Side-chain edits to a minibinder against a Sinomonas DUF559 protein

The target was a DUF559 domain-containing protein from Sinomonas, possibly a single domain of the full protein.

Target sequence: MTTLLRTVADCARILPFEQAVVIGDSALQRGVDLGALGDAVRGGTPRGRRKALTVLESLEPATESVGESRTRLLLKRLGFESPAAQFELSTPAGAFRADFAWPELMVIVEFDGDGKYRNHGPAADVLAAERRRESLLMEQGWVLVRLRWADLDRPAEVRRRIEAAIATAARRIA

Starting binder, 65 residues: MDIDELIEKLDEAFLKEVRKFFKKPKNKEDVYVIIEKIDKFRNAGDDIEKKLKYLKKLKKFIKKI

In silico complex, binder last:
């Protein structure tokens, strides 16, 4: 068993839940085996074992950023059904990938970190591409909710926005 | 203060610094660095000088990002 594997298992026992999930998601992306991680938790000290196993149940290796990990956990904490992560969808203009989707509801949730708008480079080209993508998704009937870092600390506002998106999508289907 | 008590205080200080990392927006490359630093601190075991060294390195890293 690698020392890294044991270190991640120990983090799942002792760190706050969200931090442990962020670490665990990142470790899985680096090739740490989830089964081996579970074995390390079960074979180690009983202190924090139940919490660590709950952390492991919450891991999603498809998550591509810290913001996405936090968004996923927020949606679960708010009581929403687990969305499909990194959901692939097709439009007449091509295939797209959404951070999170409830396809049966036609709702997409995306985390949009501040970093892509800080640079002086081709930010205008990025924004134009995002508007075009958003227009194409809306033409297919999707309702898009875009969350930023500050939103993750406002759970009541996030709930309200997602509930409104679900209602909007439902009216389109009705 | 005995050695075990000093080790506990170093462990608490290190975990407090790790929590500071998670208060700010982070990319996943920085998360990989944090995992490596936690691993090195853990592997120091009861070596107080190594634990103090790695705590100082973590504090320096957190100030830079």
């Amino acid at each position: 068993m690698t020392t890294l594997l044991r270190t991640v298992a120990d983090c799942a026992r002792i760190l706050p839940f969200e931090q442990a999930v962020v670490i665990g998601d990142s470790a899985l992306q680096r090739g740490v085996d989830l089964g081996a991680l579970g074995d390390a938790v079960r074979g180690g000290t009983p202190r924090g074992r139940r919490k660590a196993l709950t952390v492991l149940e919450s891991l999603e290796p498809a998550t591509e950023s810290v913001g996405e990990s936090r968004t996923r956990l927020l949606l679960k904490r708010l009581g929403f059904e687990s969305p499909a992560a990194q959901f692939e969808l097709s439009t007449p203009a091509g295939a797209f990938r959404a951070d999170f989707a409830w396809p049966e509801l036609m709702v997409i949730v995306e985390f949009d970190g501040d970093g892509k708008y800080r640079n002086h480079g081709p930010a205008a080209d990025v924004l134009a591409a995002e508007r075009r993508r958003e227009s194409l998704l809306m033409e297919q009937g999707w309702v898009l909710v875009r969350l930023r870092w500050a939103d993750l600390d406002r759970p009541a506002e996030v709930r309200r926005r997602i509930e409104a998106a679900i209602a909007t999508a439902a009216r389109r289907i009705a | 203060m005995d050695i075990d008590e000093l080790i506990e205080k170093l462990d608490e200080a290190f975990l407090k610094e790790v929590r500071k990392f998670f208060k700010k927006p982070k990319n996943k490359e920085d998360v990989y660095v944090i995992i490596e630093k936690i691993d090195k601190f853990r592997n120091a075991g009861d070596d107080i000088e190594k634990k103090l060294k790695y705590l100082k390195k973590l504090k320096k890293f957190i100030k830079k990002i």

The site was mostly helical. It took in target residues from Thr3 to Arg30, a stretch from Thr63 to Ser69 that begins in a loop, and Trp149. All structures and binding outcomes here came from a prediction model, and none was measured. Each round made one edit to the working design, meaning the best binder found up to that point.

Round 1. Arg42 of the binder's second helix was changed to Gln. The arginine had formed a salt bridge with target Asp10 and a hydrogen bond with Thr7, while lying near the like-charged Arg6. Predicted binding worsened, and the edit was dropped. No reliable pose emerged, so new contacts could not be read. Neutral glutamine cannot form a salt bridge, which may have cost more than relieving the repulsion gained.

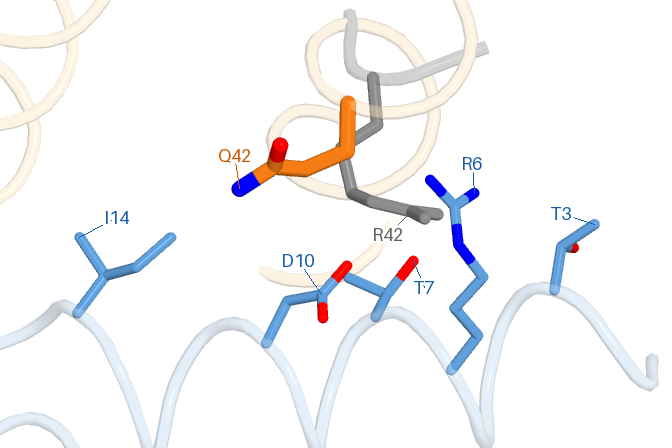
Arg42 to Gln near target Arg6, Thr7 and Asp10, with the old side chain in gray, the new one in orange and target residues in blue. Each close-up shows one of several predicted models, with close polar atoms joined by dashes; the text follows the consensus of the predictions, so the two can differ.

Round 2. Binder Asp39, one turn earlier, became Gln. The aspartate had hydrogen-bonded to target Thr3 and Thr7. Given this edit, modelled binding dropped, and the working design stood. The variant could not be placed with confidence. A short carboxylate may have suited the two threonine hydroxyls better than a longer, neutral amide.

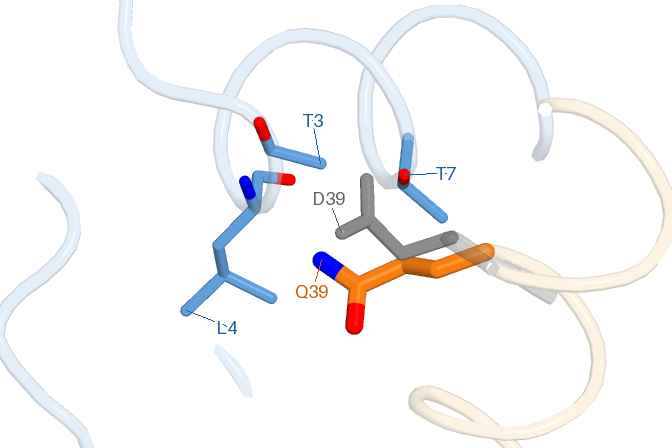
Asp39 to Gln beside target Thr3, Leu4 and Thr7.

Round 3. Val31, also in the binder's second helix, became Thr. It had rested against target Val22, Ser26 and Val66. The edit was predicted to make a looser binder and was set aside. Again there was no trustworthy pose. Threonine has nearly the shape of valine, so the likely problem was a hydroxyl replacing a methyl in largely nonpolar surroundings.

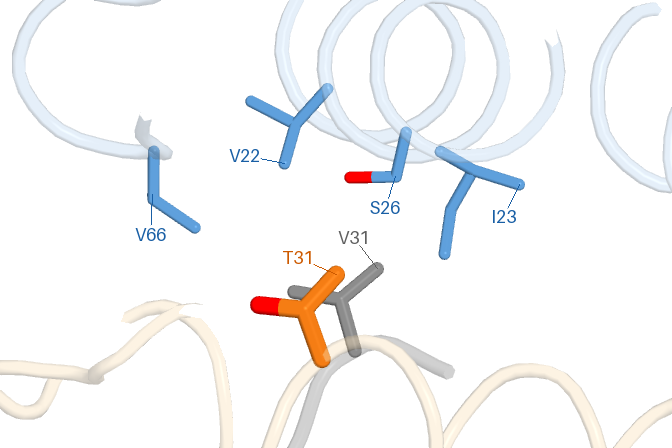
Val31 to Thr among target Val22, Ile23, Ser26 and Val66.

Round 4. Binder Tyr32, which lay against target Ser26 and Arg30, became Phe. The variant was predicted to bind better and became the working design. The phenylalanine kept the Arg30 contact and also reached Leu4. The tyrosine hydroxyl had made no hydrogen bond to the target, and removing it perhaps let the ring settle against the leucine.

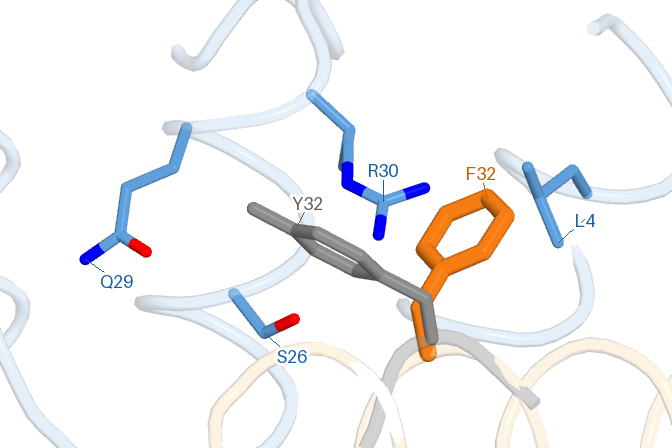
Tyr32 to Phe with target Leu4, Ser26, Gln29 and Arg30.

Round 5. Binder Asp39 was changed to Ala. In the working design it touched target Thr3, Leu4 and Thr7 and hydrogen-bonded to Thr7. The prediction was reduced binding, so the aspartate stayed. The pose was too uncertain to interpret. Together with the glutamine result, this suggested a need for a hydrogen-bond acceptor of aspartate's length or charge.

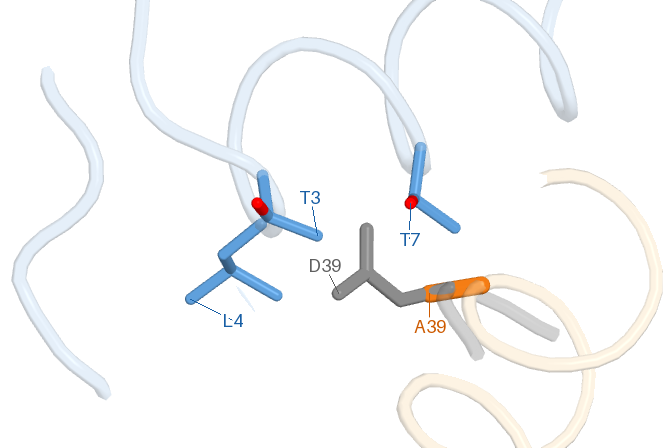
Asp39 to Ala beside target Thr3, Leu4 and Thr7.

Round 6. Phe22, in the binder's first helix, became His. Its ring had covered target Gln19, Val22 and Ile23. Computed binding worsened, and the edit was discarded. The histidine only grazed Gln19, and binder Pro25 lost target Trp149, although binder Arg19 and Phe21 picked up contacts. A smaller, more polar ring was probably a poor match for the valine and isoleucine.

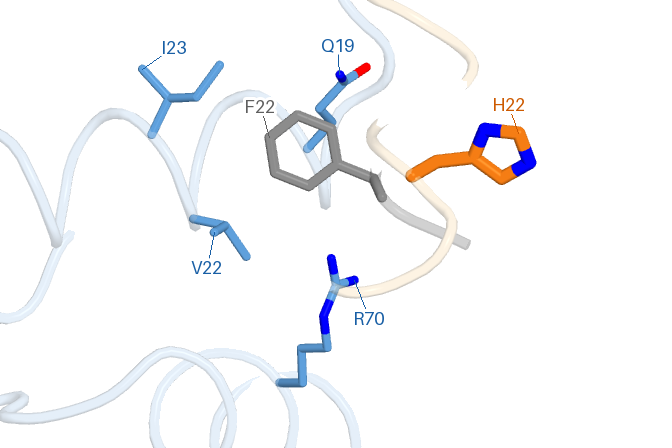
Phe22 to His facing target Gln19, Val22 and Ile23.

Round 7. Lys28, near the start of the binder's second helix, became Met. The lysine had touched only target Ser65. Predicted binding rose sharply, and the edit was carried forward. Methionine lay against target Asp25, Ser26, Gln29, Ser65 and Val66, with a backbone hydrogen bond to Ser26. A flexible, uncharged chain could plausibly nestle between these two target segments without the cost of burying a charge.

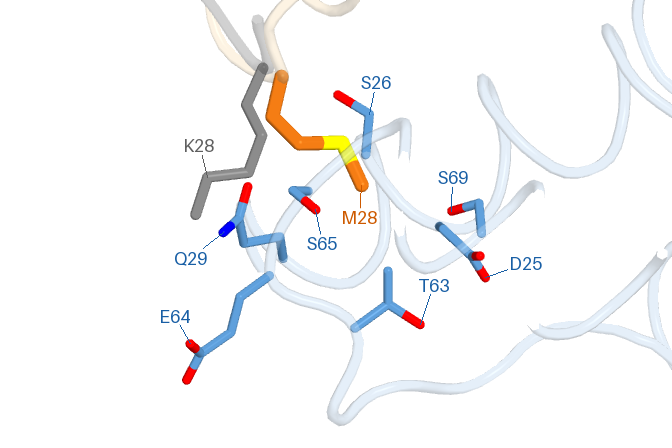
Lys28 to Met with target Asp25, Ser26, Gln29 and Ser65.

Round 8. Binder Arg42, still paired with target Asp10 and hydrogen-bonded to Thr7, became His. This was expected to make a much looser binder and was not kept. Histidine barely reached target Arg6 and Asp10, and binder Ile35 lost target Leu4. Like glutamine, histidine is shorter than arginine and usually neutral, again suggesting that the salt bridge mattered.

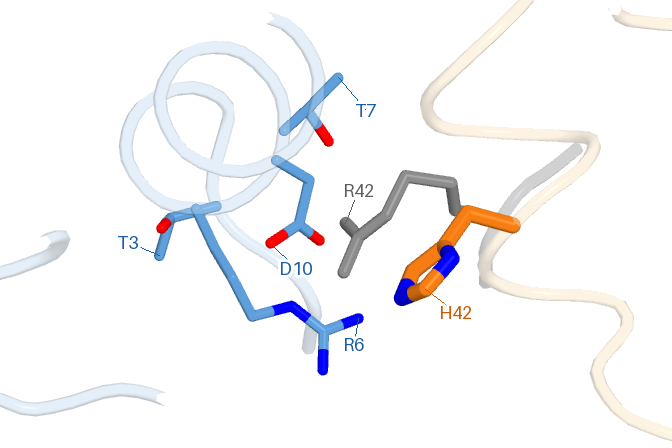
Arg42 to His near target Arg6, Thr7 and Asp10.

Round 9. Arg19, in the binder's first helix, became Asp. The arginine had leaned on target Pro16. The variant bound better in the model and took over as the working design. The aspartate hydrogen-bonded to target Gln19, and binder Lys23 and Lys26 gained backbone hydrogen bonds to target Trp149 and Val66, respectively. Binder Met28 exchanged target Asp25 and Val66 for Val22. A short polar side chain may have let this end of the binder seat more closely.

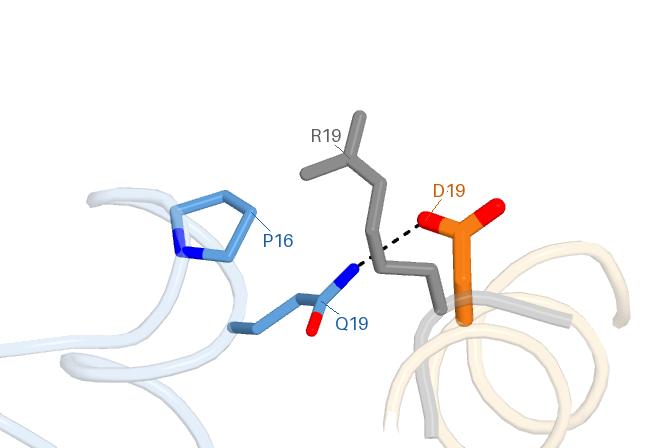
Arg19 to Asp beside target Pro16 and Gln19.

Round 10. Binder Phe22, still on target Gln19, Val22 and Ile23, became Thr. The model called for greatly reduced binding, and the phenylalanine was retained. Threonine touched Gln19 and made a backbone hydrogen bond to target Arg70, but left Val22 and Ile23. The backbone bonds to target Trp149 and Val66 disappeared too. So small and polar a residue probably could not cover the nonpolar patch.

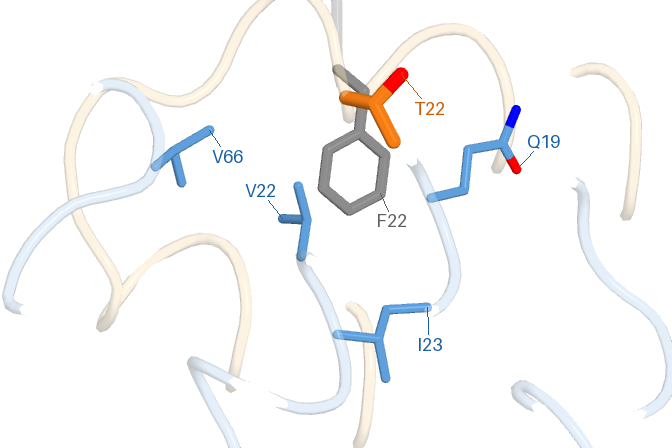
Thr in place of binder Phe22, with target Gln19, Val22, Ile23 and Val66.

Round 11. Phe22 to His was tried again, now in a binder carrying Met28 and Asp19, where the phenyl ring had the same three target partners. Predicted binding worsened greatly, and the edit was rejected. Histidine hydrogen-bonded to target Gln19 but missed Val22 and Ile23, and the backbone bonds to Trp149 and Val66 were lost. One polar contact apparently could not repay those losses.

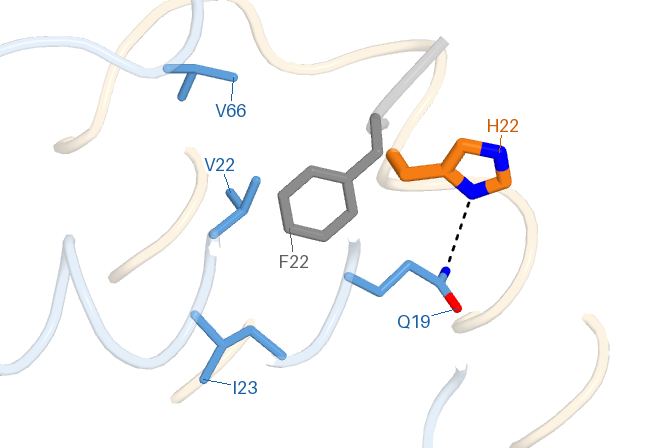
Phe22 to His with target Gln19, Val22, Ile23 and Val66.

Round 12. Binder Phe22 next became Trp, putting a larger ring at target Gln19, Val22 and Ile23. Modelled binding fell steeply, leaving the working design unchanged. Tryptophan kept all three contacts and added a hydrogen bond to Gln19, so its own contacts did not explain the result. Its bulk may have displaced the neighboring binder loop, since Pro25 lost target Trp149 and the backbone bonds from Lys23 and Lys26 broke.

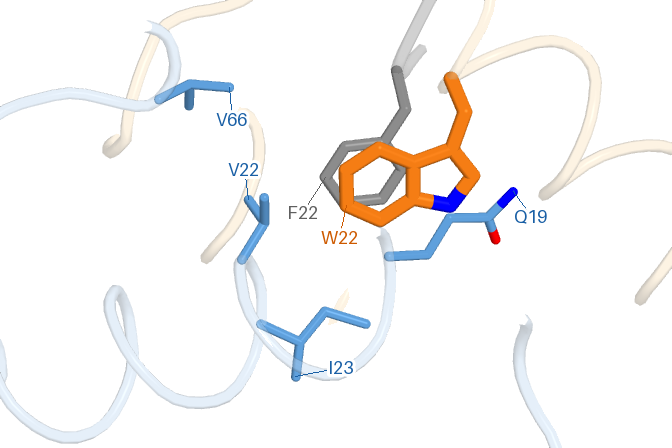
Phe22 to Trp against target Gln19, Val22, Ile23 and Val66.

Round 13. Binder Phe22 became Tyr, adding a hydroxyl to the ring that sat on target Gln19, Val22 and Ile23. The prediction was a far looser binder, and the edit was dropped. Tyrosine hydrogen-bonded to target Glu18 and reached Arg70 and Leu73, but left Ile23. The Trp149 contacts and the backbone bond to Val66 went as well. Every substitute here altered the size and added a polar group, suggesting a close fit for a plain phenyl ring.

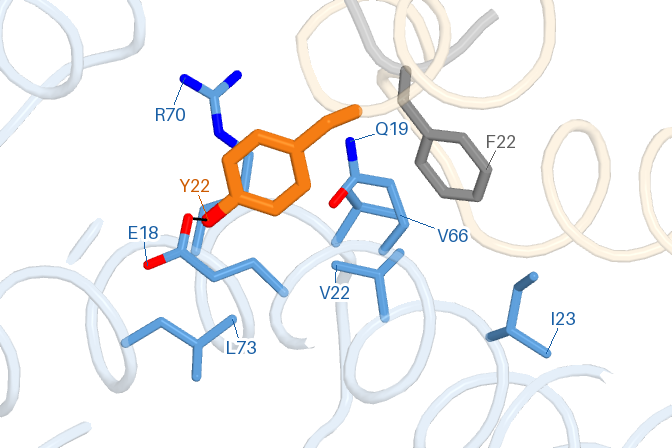
Phe22 to Tyr among target Glu18, Gln19, Val22, Ile23, Arg70 and Leu73.

Round 14. Binder Asp19, hydrogen-bonded to target Gln19, became Ser. The variant was predicted to bind about equally well, and the working design kept Asp. Serine preserved the hydrogen bond, though binder Lys26 no longer packed against target Val66. The earlier gain over arginine therefore seemed to reflect a short hydrogen-bonding side chain more than a negative charge.

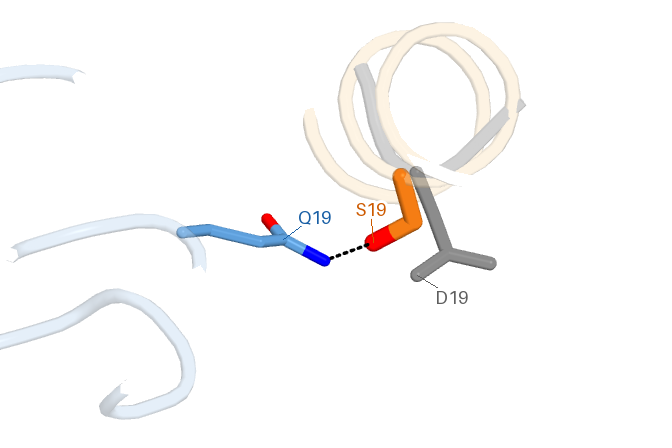
Asp19 to Ser beside target Gln19.

Round 15. Glu29, in the binder's second helix, became Asp. The glutamate had only brushed target Arg30. The computed effect on binding was negligible, so the edit was not adopted. Aspartate did form a salt bridge with Arg30. Such a pair may be worth little at the edge of an interface, where water competes for both charges.

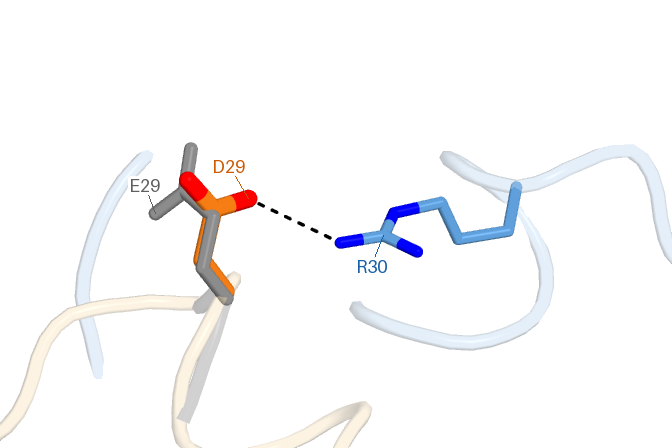
Glu29 to Asp beside target Arg30.

Round 16. Asn27, in the loop between the binder's helices, became Trp. The asparagine had made only slight contact with target Val66. Predicted binding worsened markedly, and Asn stayed. Tryptophan packed against target Val22 and Val66, but the backbone bonds from binder Lys23 and Lys26 were lost. The large ring probably gained its contacts by disturbing how the loop sat.

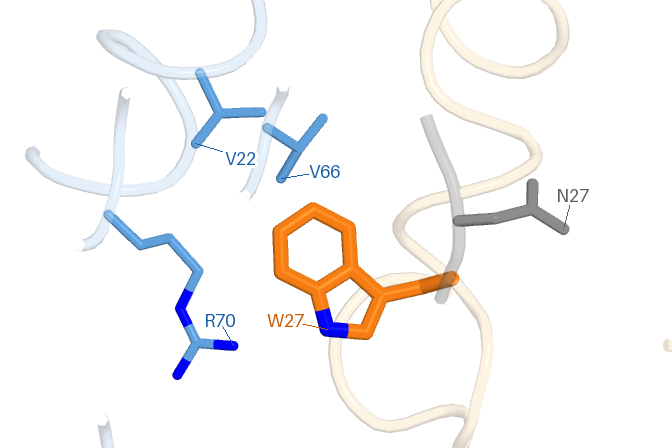
Asn27 to Trp near target Val22, Val66 and Arg70, with the old binder laid onto the new pose.

Round 17. Binder Val31, now resting on target Val22, Ile23 and Ser26, became Ala. Computed binding dropped a long way, and the edit was discarded. Alanine scarcely touched those residues, although binder Ile35 gained target Ala27. Read alongside threonine, this suggested that the position needed both valine's volume and its nonpolar surface.

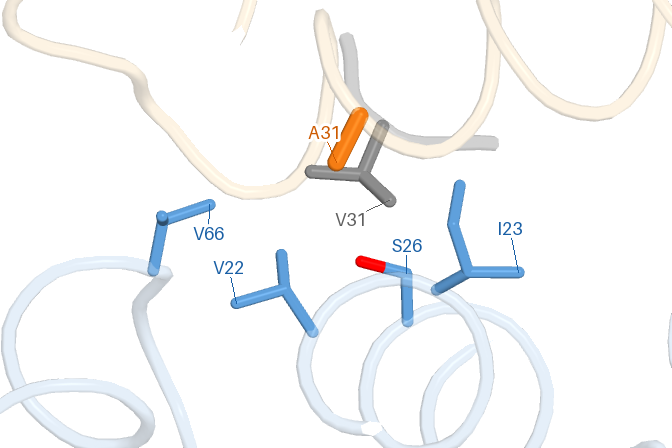
Val31 to Ala among target Val22, Ile23, Ser26 and Val66.

Round 18. Ile35, one turn further along the binder's second helix, became Val. It had packed against target Leu4 and Ile23. The modelled binder was neither tighter nor looser, so Ile remained. Valine kept Ile23 and lost Leu4, while binder Phe22 gained target Val66. A slightly smaller branched side chain apparently still covered enough of the surface.

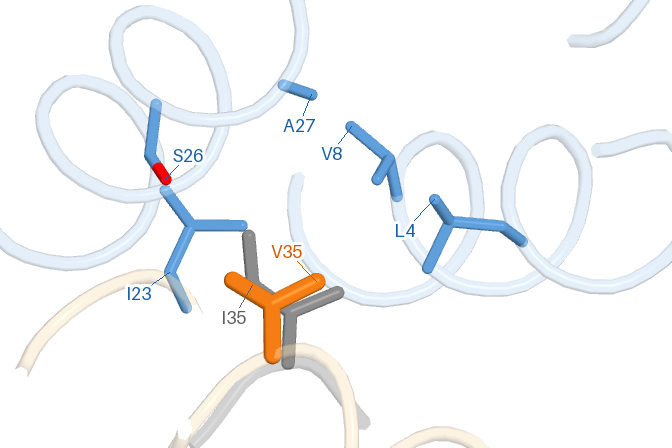
Ile35 to Val with target Leu4, Val8 and Ile23.

The best design overall came from round 9 and combined Tyr32 to Phe, Lys28 to Met and Arg19 to Asp. It had a confidently modelled interface and was predicted to bind far better than the starting binder.

Final sequence: MDIDELIEKLDEAFLKEVDKFFKKPKNMEDVFVIIEKIDKFRNAGDDIEKKLKYLKKLKKFIKKI

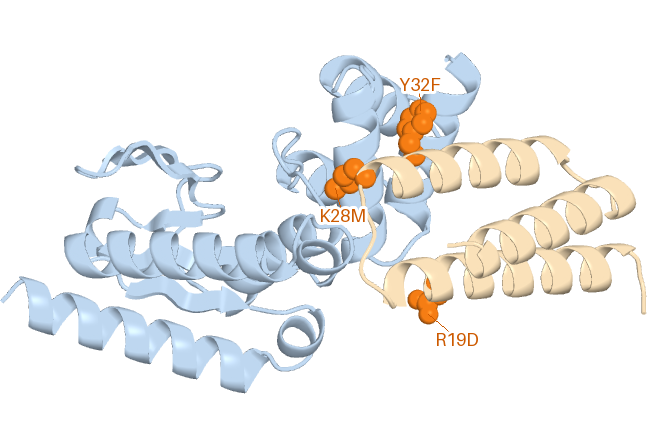
The whole final complex, with the target in pale blue, the binder in pale orange and the side chains that differ from the start as orange spheres.

For this target, the predictions favored a closely fitted nonpolar center. Binder Phe22 and Val31 covered target Val22 and Ile23, Phe32 reached Leu4 and Arg30, and Ile or Val served at binder position 35. The largest gain came from flexible, uncharged Met28 between target Ser26 and the loop around Ser65. Among polar positions, the predictions favored Asp39 at target Thr3 and Thr7, Arg42 at target Asp10, and a short hydrogen-bonding residue at binder position 19 facing target Gln19.

The model disfavored resizing or adding polarity at binder position 22, a smaller or polar residue at 31, the neutral replacements tried at 39 and 42, and a bulky ring at 27. Extra contacts were no guarantee of better predicted binding, especially when they came at the expense of the backbone hydrogen bonds to target Val66 and Trp149.